The target was a type II toxin-antitoxin system death-on-curing family toxin from Actinomycetota.

Target sequence: MIYLTRTELLHVAARVLGDEVQVRDHGLLHAASARPQATFGGIDAYPTLAEKAAALLHSLARNHALVDGNKRLALGATIAFLGLNGSRLALSNDEAYELVMRVAAGETNDITQIAGLIASGSQPW

Starting minibinder sequence: MSRREWNRRLKEGTYKAIIDFFEARIRVSRRRGGPGDAARIRHRQRIVAHAKEALAEVFAEALQ

Co-folded model of the target and the binder:
Amino acid sequence: MIYLTRTELLHVAARVLGDEVQVRDHGLLHAASARPQATFGGIDAYPTLAEKAAALLHSLARNHALVDGNKRLALGATIAFLGLNGSRLALSNDEAYELVMRVAAGETNDITQIAGLIASGSQPW
Amino acid sequence: MSRREWNRRLKEGTYKAIIDFFEARIRVSRRRGGPGDAARIRHRQRIVAHAKEALAEVFAEALQ
Repeated sequence: MIYLTRTELLHVAARVLGDEVQVRDHGLLHAASARPQATFGGIDAYPTLAEKAAALLHSLARNHALVDGNKRLALGATIAFLGLNGSRLALSNDEAYELVMRVAAGETNDITQIAGLIASGSQPW
Repeated sequence: MSRREWNRRLKEGTYKAIIDFFEARIRVSRRRGGPGDAARIRHRQRIVAHAKEALAEVFAEALQ
């Protein structure tokens, strides 16, 4: 499993947002980068690739680590994380857009539900 | 910003980032030269090729 570092998240942000990148809270960005590796009592909190991607998406879409562009970073980082681990998110542009908007708005908070959407929309690359 | 432009910029940036990350990892593997590095390099090169194809599709759509 390849995980994105805080520095790699900033790289995704730079590629997606260009000159618009302004970090509001570096600690929140680090926390999001660490989320997929979280454990509870030594047990992986997010055991599958799709669950790890869902946790990353949820953290970035909700924690406001950037001044602006958090939703674009969240989706871009999720696609990059899946790609680094051999999966392509094959959701349509509209489906991917709506997923990140619902997560950011708090309309979809269940990591298992988000992971299900990612898994069903993902294919081996 | 329109949803079409939002999606185009997102995809373009994301696929470029994937290429950057794999190319960096390939460089590290080549420097190390350890067991299994050749197979990792080939796998990562295949993913880079897929990302480049996806990026080309994004640019082709932008020209329409």

All structures were predicted, and each effect on binding was computed from them rather than measured.

## Trial 1: I18Q

The I18Q mutation was predicted to diminish binding relative to the starting design. Ile18, in the binder's first helix, had rested against target Ala80 and Trp125. Glutamine kept the Ala80 contact and hydrogen-bonded to the backbone of target Ile79, but both it and binder Ala51 lost Trp125. The new polar bond apparently did not repay the lost hydrophobic packing.

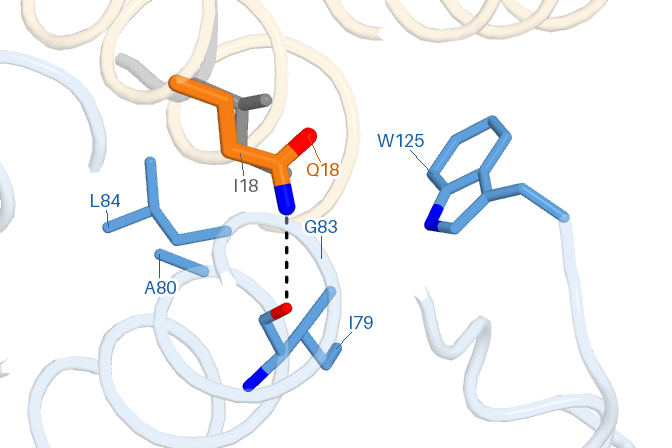
I18Q, with the old side chain in gray, the new one in orange, and target residues including Ile79, Ala80 and Trp125 in blue. Each close-up shows one of several predicted models, with close polar atoms joined by dashes; some don't hold up in repeat predictions, and the text doesn't count them.

## Trial 2: A51R

A51R, in the second helix, ranked lower than the starting design. The alanine had packed against target Trp125, whereas arginine only grazed target Gly83 and Gly86. Binder Ile47 also parted from Trp125, suggesting that a long, charged side chain disturbed the fit around the indole ring.

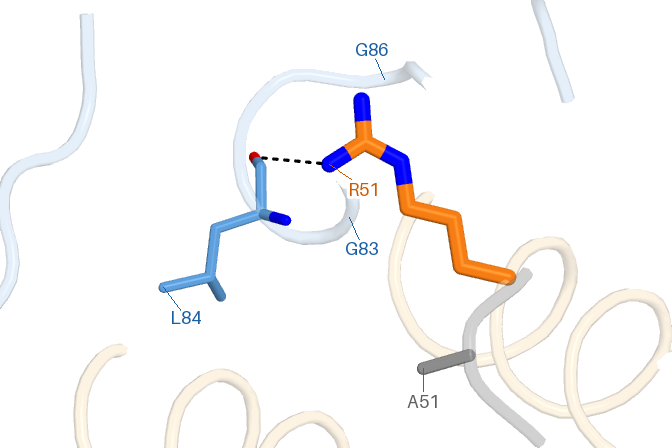
A51R near target Gly83, Leu84 and Gly86, with the old binder laid onto the new pose.

## Trial 3: W6I

W6I scored far below the starting design. Early in the first helix, Trp6 had lain against target Arg72, Leu75 and Tyr97; isoleucine made no lasting contact, and packing shifted further along the helix. A short, branched side chain probably could not span the surface covered by the broad ring, despite being hydrophobic.

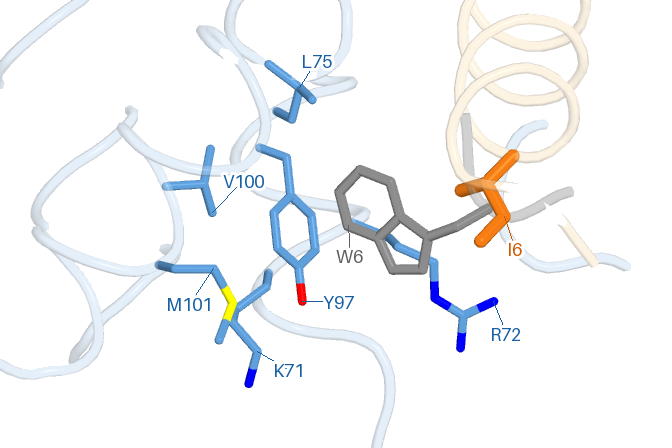
W6I among target residues including Arg72, Leu75 and Tyr97.

## Trial 4: A51E

The A51E mutation was predicted to be severely damaging. Like alanine, glutamate touched target Trp125, but binder Ile18 lost its packing on that residue and binder His50 lost its hydrogen bond to the Trp125 backbone. With both charges disfavored, position 51 appeared to suit a small, uncharged group.

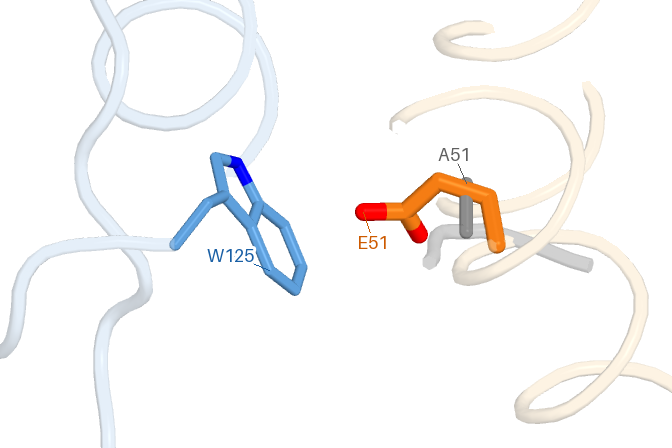
A51E beside target Trp125.

## Trial 5: H50M

H50M ranked about level with the starting design, which remained the current lead. In the second helix, His50 had both packed against target Trp125 and hydrogen-bonded to its backbone. Methionine preserved only the packing, so the bond seemed dispensable when a nonpolar side chain took the histidine's place.

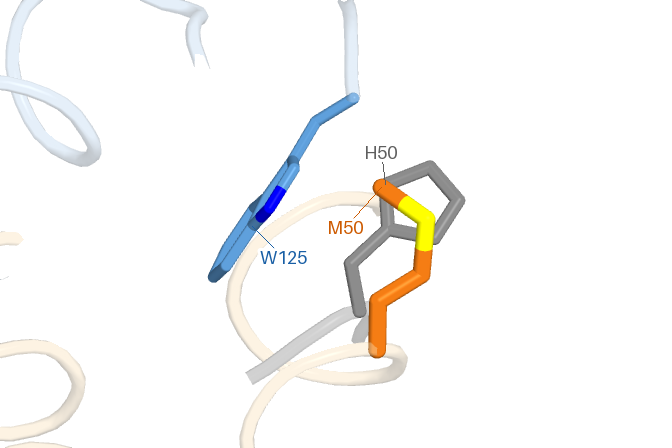
H50M next to target Trp125.

## Trial 6: T14I

By the score, T14I was far inferior to the current lead. Thr14, midway along the first helix, had sat against target Gly76, Ile79 and Ala80. The variant could not be placed reliably on the target, so its contacts were unknown. Glycine and alanine let helices approach closely, which may have left no room for isoleucine.

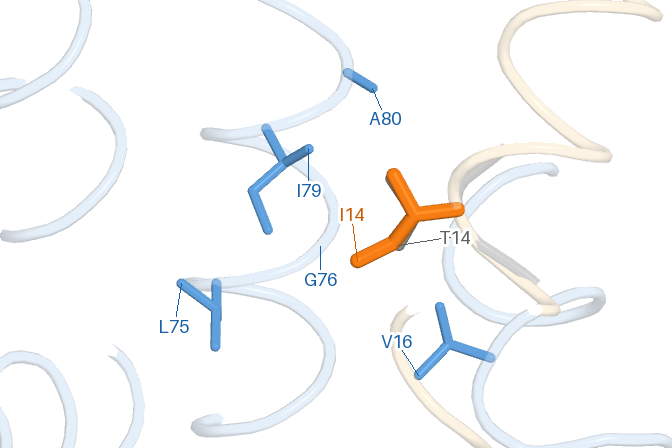
T14I with target residues including Gly76, Ile79 and Ala80.

## Trial 7: A17Q

A17Q was predicted to diminish binding sharply. The methyl group of Ala17, a turn beyond binder Thr14, had nestled against target Val12 and Arg15. No trustworthy model of the complex emerged with glutamine, and crowding by the longer side chain was a plausible cause.

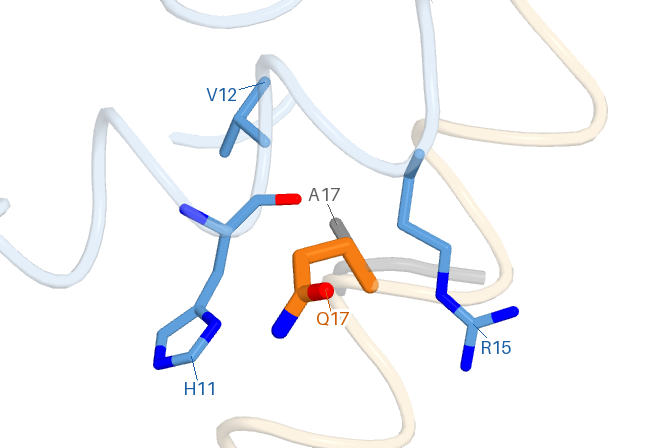
A17Q facing target His11, Val12 and Arg15.

## Trial 8: I18F

The I18F variant scored below the current lead. Phenylalanine retained the isoleucine's contacts with target Ala80 and Trp125 and also reached Gly83 and Leu84, but binder Ala51 lost Trp125. The same loss had accompanied I18Q, hinting that isoleucine's shape let both binder helices settle around the tryptophan.

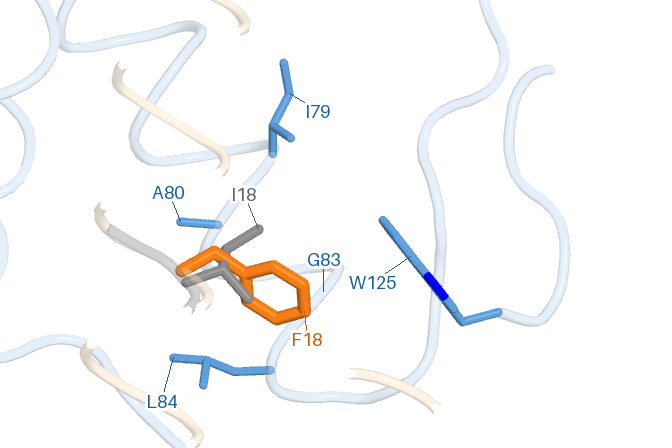
I18F amid target Ile79, Ala80, Gly83, Leu84 and Trp125.

## Trial 9: T14N

T14N ranked far lower than the current lead. Where threonine had fitted against target Gly76, Ile79 and Ala80, asparagine gave no dependable binding geometry. Since polar and nonpolar replacements fared alike, the preference probably lay in threonine's particular combination of small size, methyl and hydroxyl.

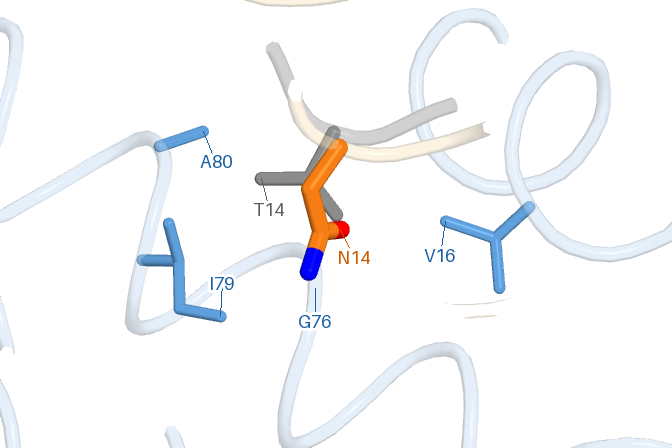
T14N opposite target Val16, Gly76, Ile79 and Ala80.

## Trial 10: R44H

R44H was predicted to boost binding, and the variant became the current lead. Arg44, in the second helix, had only brushed target Ile2, and histidine made no persistent target contact. Packing on Ile2 passed from binder Arg25 to binder Phe22. The benefit may have been indirect, as the contacts did not clearly explain it.

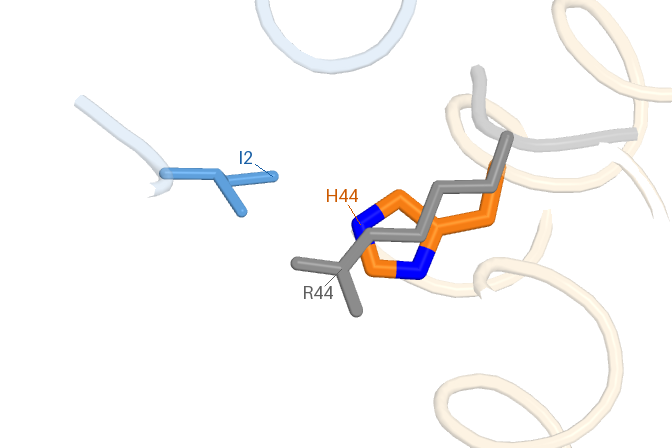
R44H in the vicinity of target Ile2.

## Trial 11: A17K

Added to the R44H design, A17K was predicted to be highly damaging. Alanine's snug contact with target Val12 and Arg15 gave way to a complex too uncertain to interpret. Lysine presumably posed the same problem of length as glutamine, while also bringing a positive charge near Arg15.

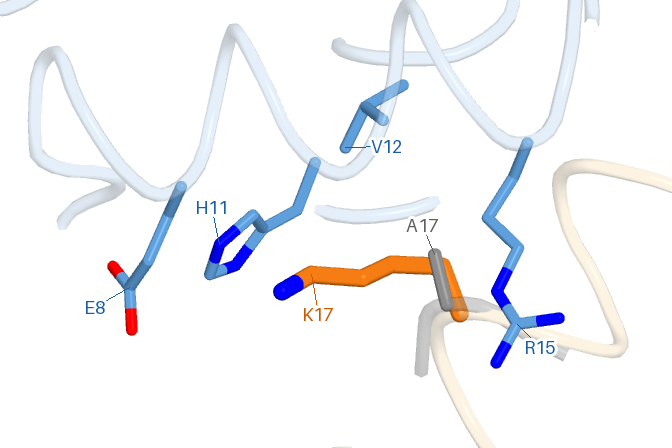
A17K with target Glu8, His11, Val12 and Arg15.

## Trial 12: F21T

F21T was predicted to be tolerated, with no clear gain, and was not carried forward. Phe21, in the first helix, had touched target Leu4, Glu8, His11, Val12 and Leu84, of which threonine kept only Glu8. Binder Phe22 lost target Ile2, while binder Arg25 gained a hydrogen bond to the backbone of target Tyr3. Either that bond compensated, or the ring contributed less than its reach suggested.

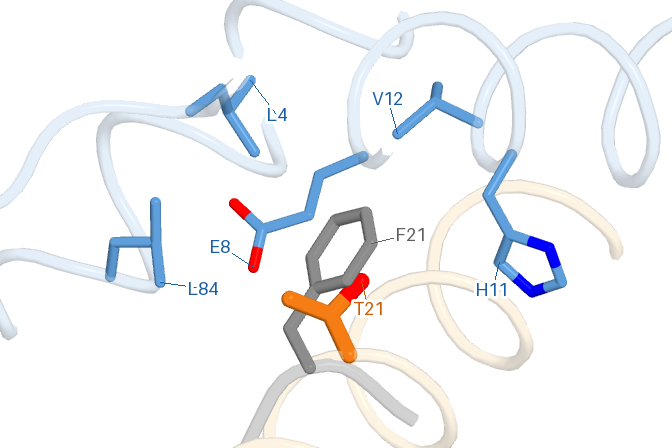
F21T beside target Leu4, Glu8, His11, Val12 and Leu84.

## Trial 13: N7Y

N7Y scored above the current lead and was retained alongside R44H. Asn7, in the first helix, had touched only target Asn93, whereas tyrosine also reached Leu75, Ile79 and Ala96. Binder Arg4 gained packing on Asn93, although binder Lys11 lost its hydrogen bond there and binder Leu10 lost target Val16. Covering the nonpolar patch with an aromatic ring likely outweighed those losses.

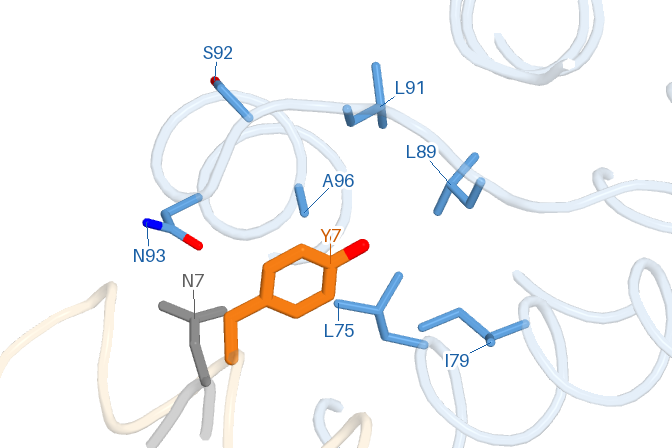
N7Y among target residues including Leu75, Ile79, Asn93 and Ala96.

## Trial 14: A17V

A17V was inferior by the score to the N7Y/R44H design. Valine kept alanine's contacts with target Val12 and Arg15, but binder Thr14 no longer packed against target Gly76, nor binder Asp20 against target His11. Even this modest enlargement seemed to push the neighboring turns away, though it cost less than glutamine or lysine had.

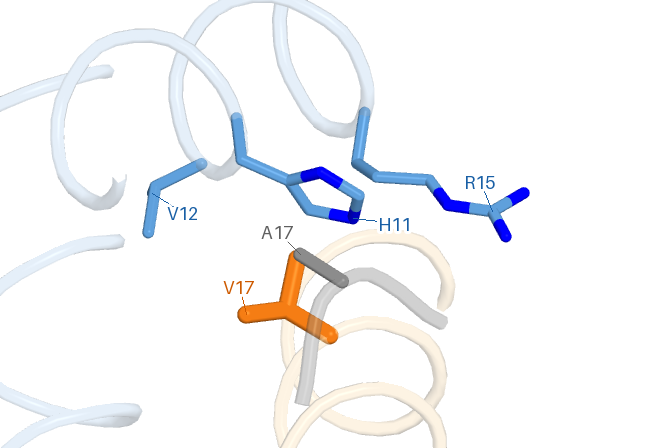
A17V next to target His11, Val12 and Arg15.

## Trial 15: H50M

Tried again, now on N7Y/R44H, H50M scored on a par with the current lead and was not kept. Here His50 packed against target Trp125 without the backbone hydrogen bond, and methionine did the same. Either side chain apparently supplied enough surface for the tryptophan.

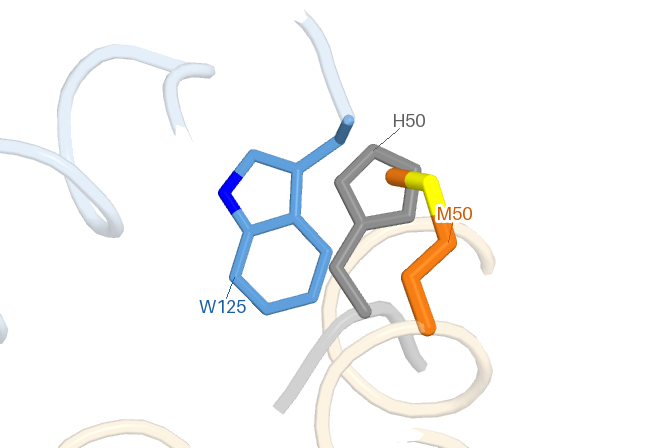
H50M alongside target Trp125.

## Trial 16: F22W

The F22W mutation, in the first helix, ranked lower than the current lead. Tryptophan touched target Ile2 and Leu84 just as phenylalanine had, and binder Leu10 regained target Val16. These contacts did not account for the decline, although the larger ring may have been harder to accommodate.

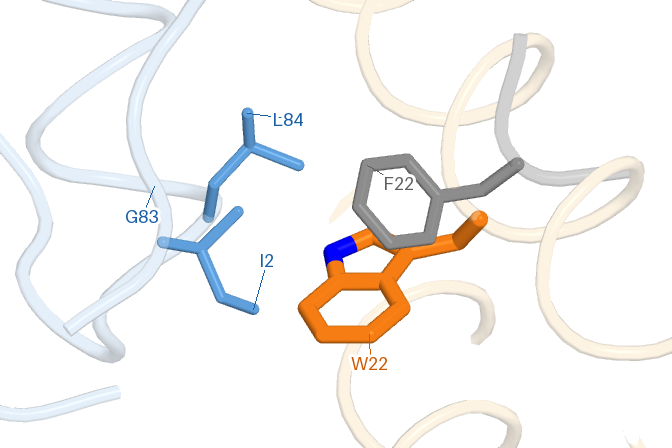
F22W near target Ile2, Gly83 and Leu84.

## Trial 17: E57N

E57N left the ranking essentially unchanged, and the current lead stood. Glu57, late in the second helix, had formed a salt bridge with target Arg88; asparagine had no stable partner. Meanwhile, binder Leu10 and Ile47 gained packing on target Val16 and Leu84, respectively, and binder Arg25 hydrogen-bonded to the backbone of target Tyr3. The salt bridge was perhaps worth little, or these gains offset its loss.

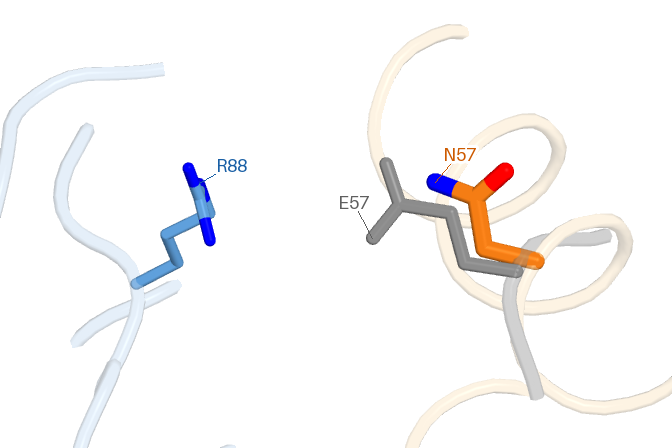
E57N beside target Arg88.

## Trial 18: F21I

F21I was predicted to be advantageous and joined N7Y/R44H in the current lead. Isoleucine kept only target Glu8 from the ring's broad footprint, while binder Leu10 gained target Val16 and binder Arg25 bonded to the backbone of target Tyr3. Unlike F21T, it left binder Phe22 in touch with target Ile2. A compact nonpolar side chain may have seated the helix better, though threonine had been tested on an earlier lead.

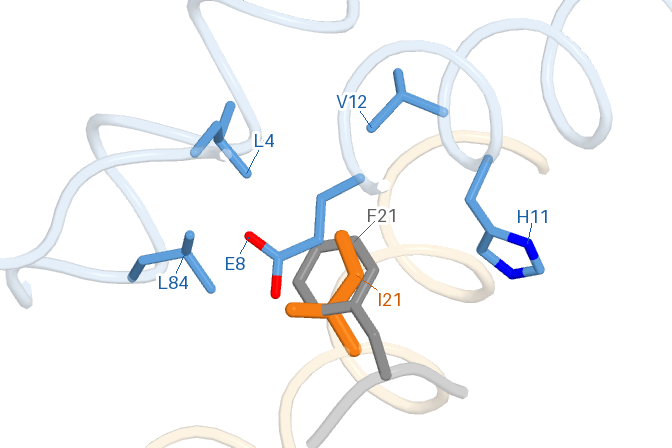
F21I with target Leu4, Glu8, His11, Val12 and Leu84.

## Trial 19: F22S

F22S ranked higher than the current lead and was kept. Phenylalanine had packed against target Ile2 and Leu84, whereas serine merely skimmed Leu84. However, binder Ile21 now packed against Leu84, and binder His43 hydrogen-bonded to its backbone. Target Trp125 regained binder Ile18 and lost binder Ile47. Removing bulk probably let neighboring residues close in, consistent with the opposite result for F22W.

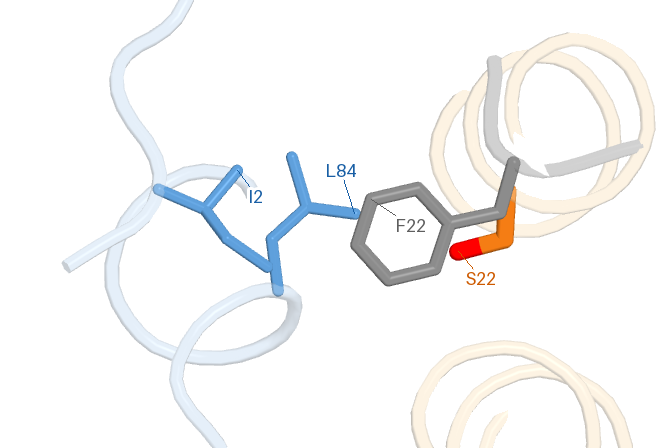
F22S next to target Ile2 and Leu84.

## The final design

The best design overall, N7Y/F21I/F22S/R44H, ranked far higher than the start, and its interface was predicted with confidence.

Final sequence: MSRREWYRRLKEGTYKAIIDISEARIRVSRRRGGPGDAARIRHHQRIVAHAKEALAEVFAEALQ

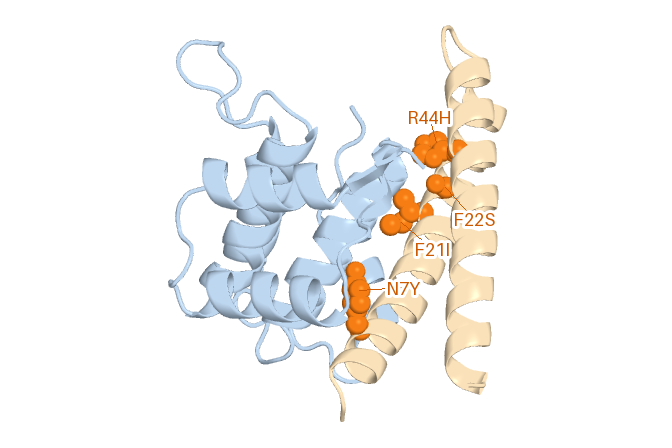
The whole final complex, with the target in pale blue, the binder in pale orange, and side chains that differ from the start as orange spheres.

## What the predictions favored

The binder's first helix carried most of the modelled interface. Near its beginning, the predictions favored large aromatic side chains: Trp6 against target Arg72, Leu75 and Tyr97, and Tyr7 against target Leu75, Ile79 and Ala96. In the middle they favored a close fit, with Thr14 facing target Gly76 and Ala80, Ala17 against target Val12 and Arg15, and Ile18 against target Ala80 and Trp125. Salt bridges ran from binder Arg3 to target Asp94 and Glu98, binder Asp20 to target Arg15, and binder Arg25 to target Glu8, but no trial tested them.

Near target Leu84, less bulk scored better, with isoleucine at binder position 21 and serine at 22 accompanied by hydrogen bonds from other binder residues to the target backbone. On the second helix, histidine was preferred to arginine at 44, and target Trp125 was best served by alanine at 51 and either histidine or methionine at 50. The changes to avoid, by these predictions, were shrinking binder Trp6, replacing Thr14 or Ile18, enlarging position 17 or 22, and putting a long, charged side chain at 51.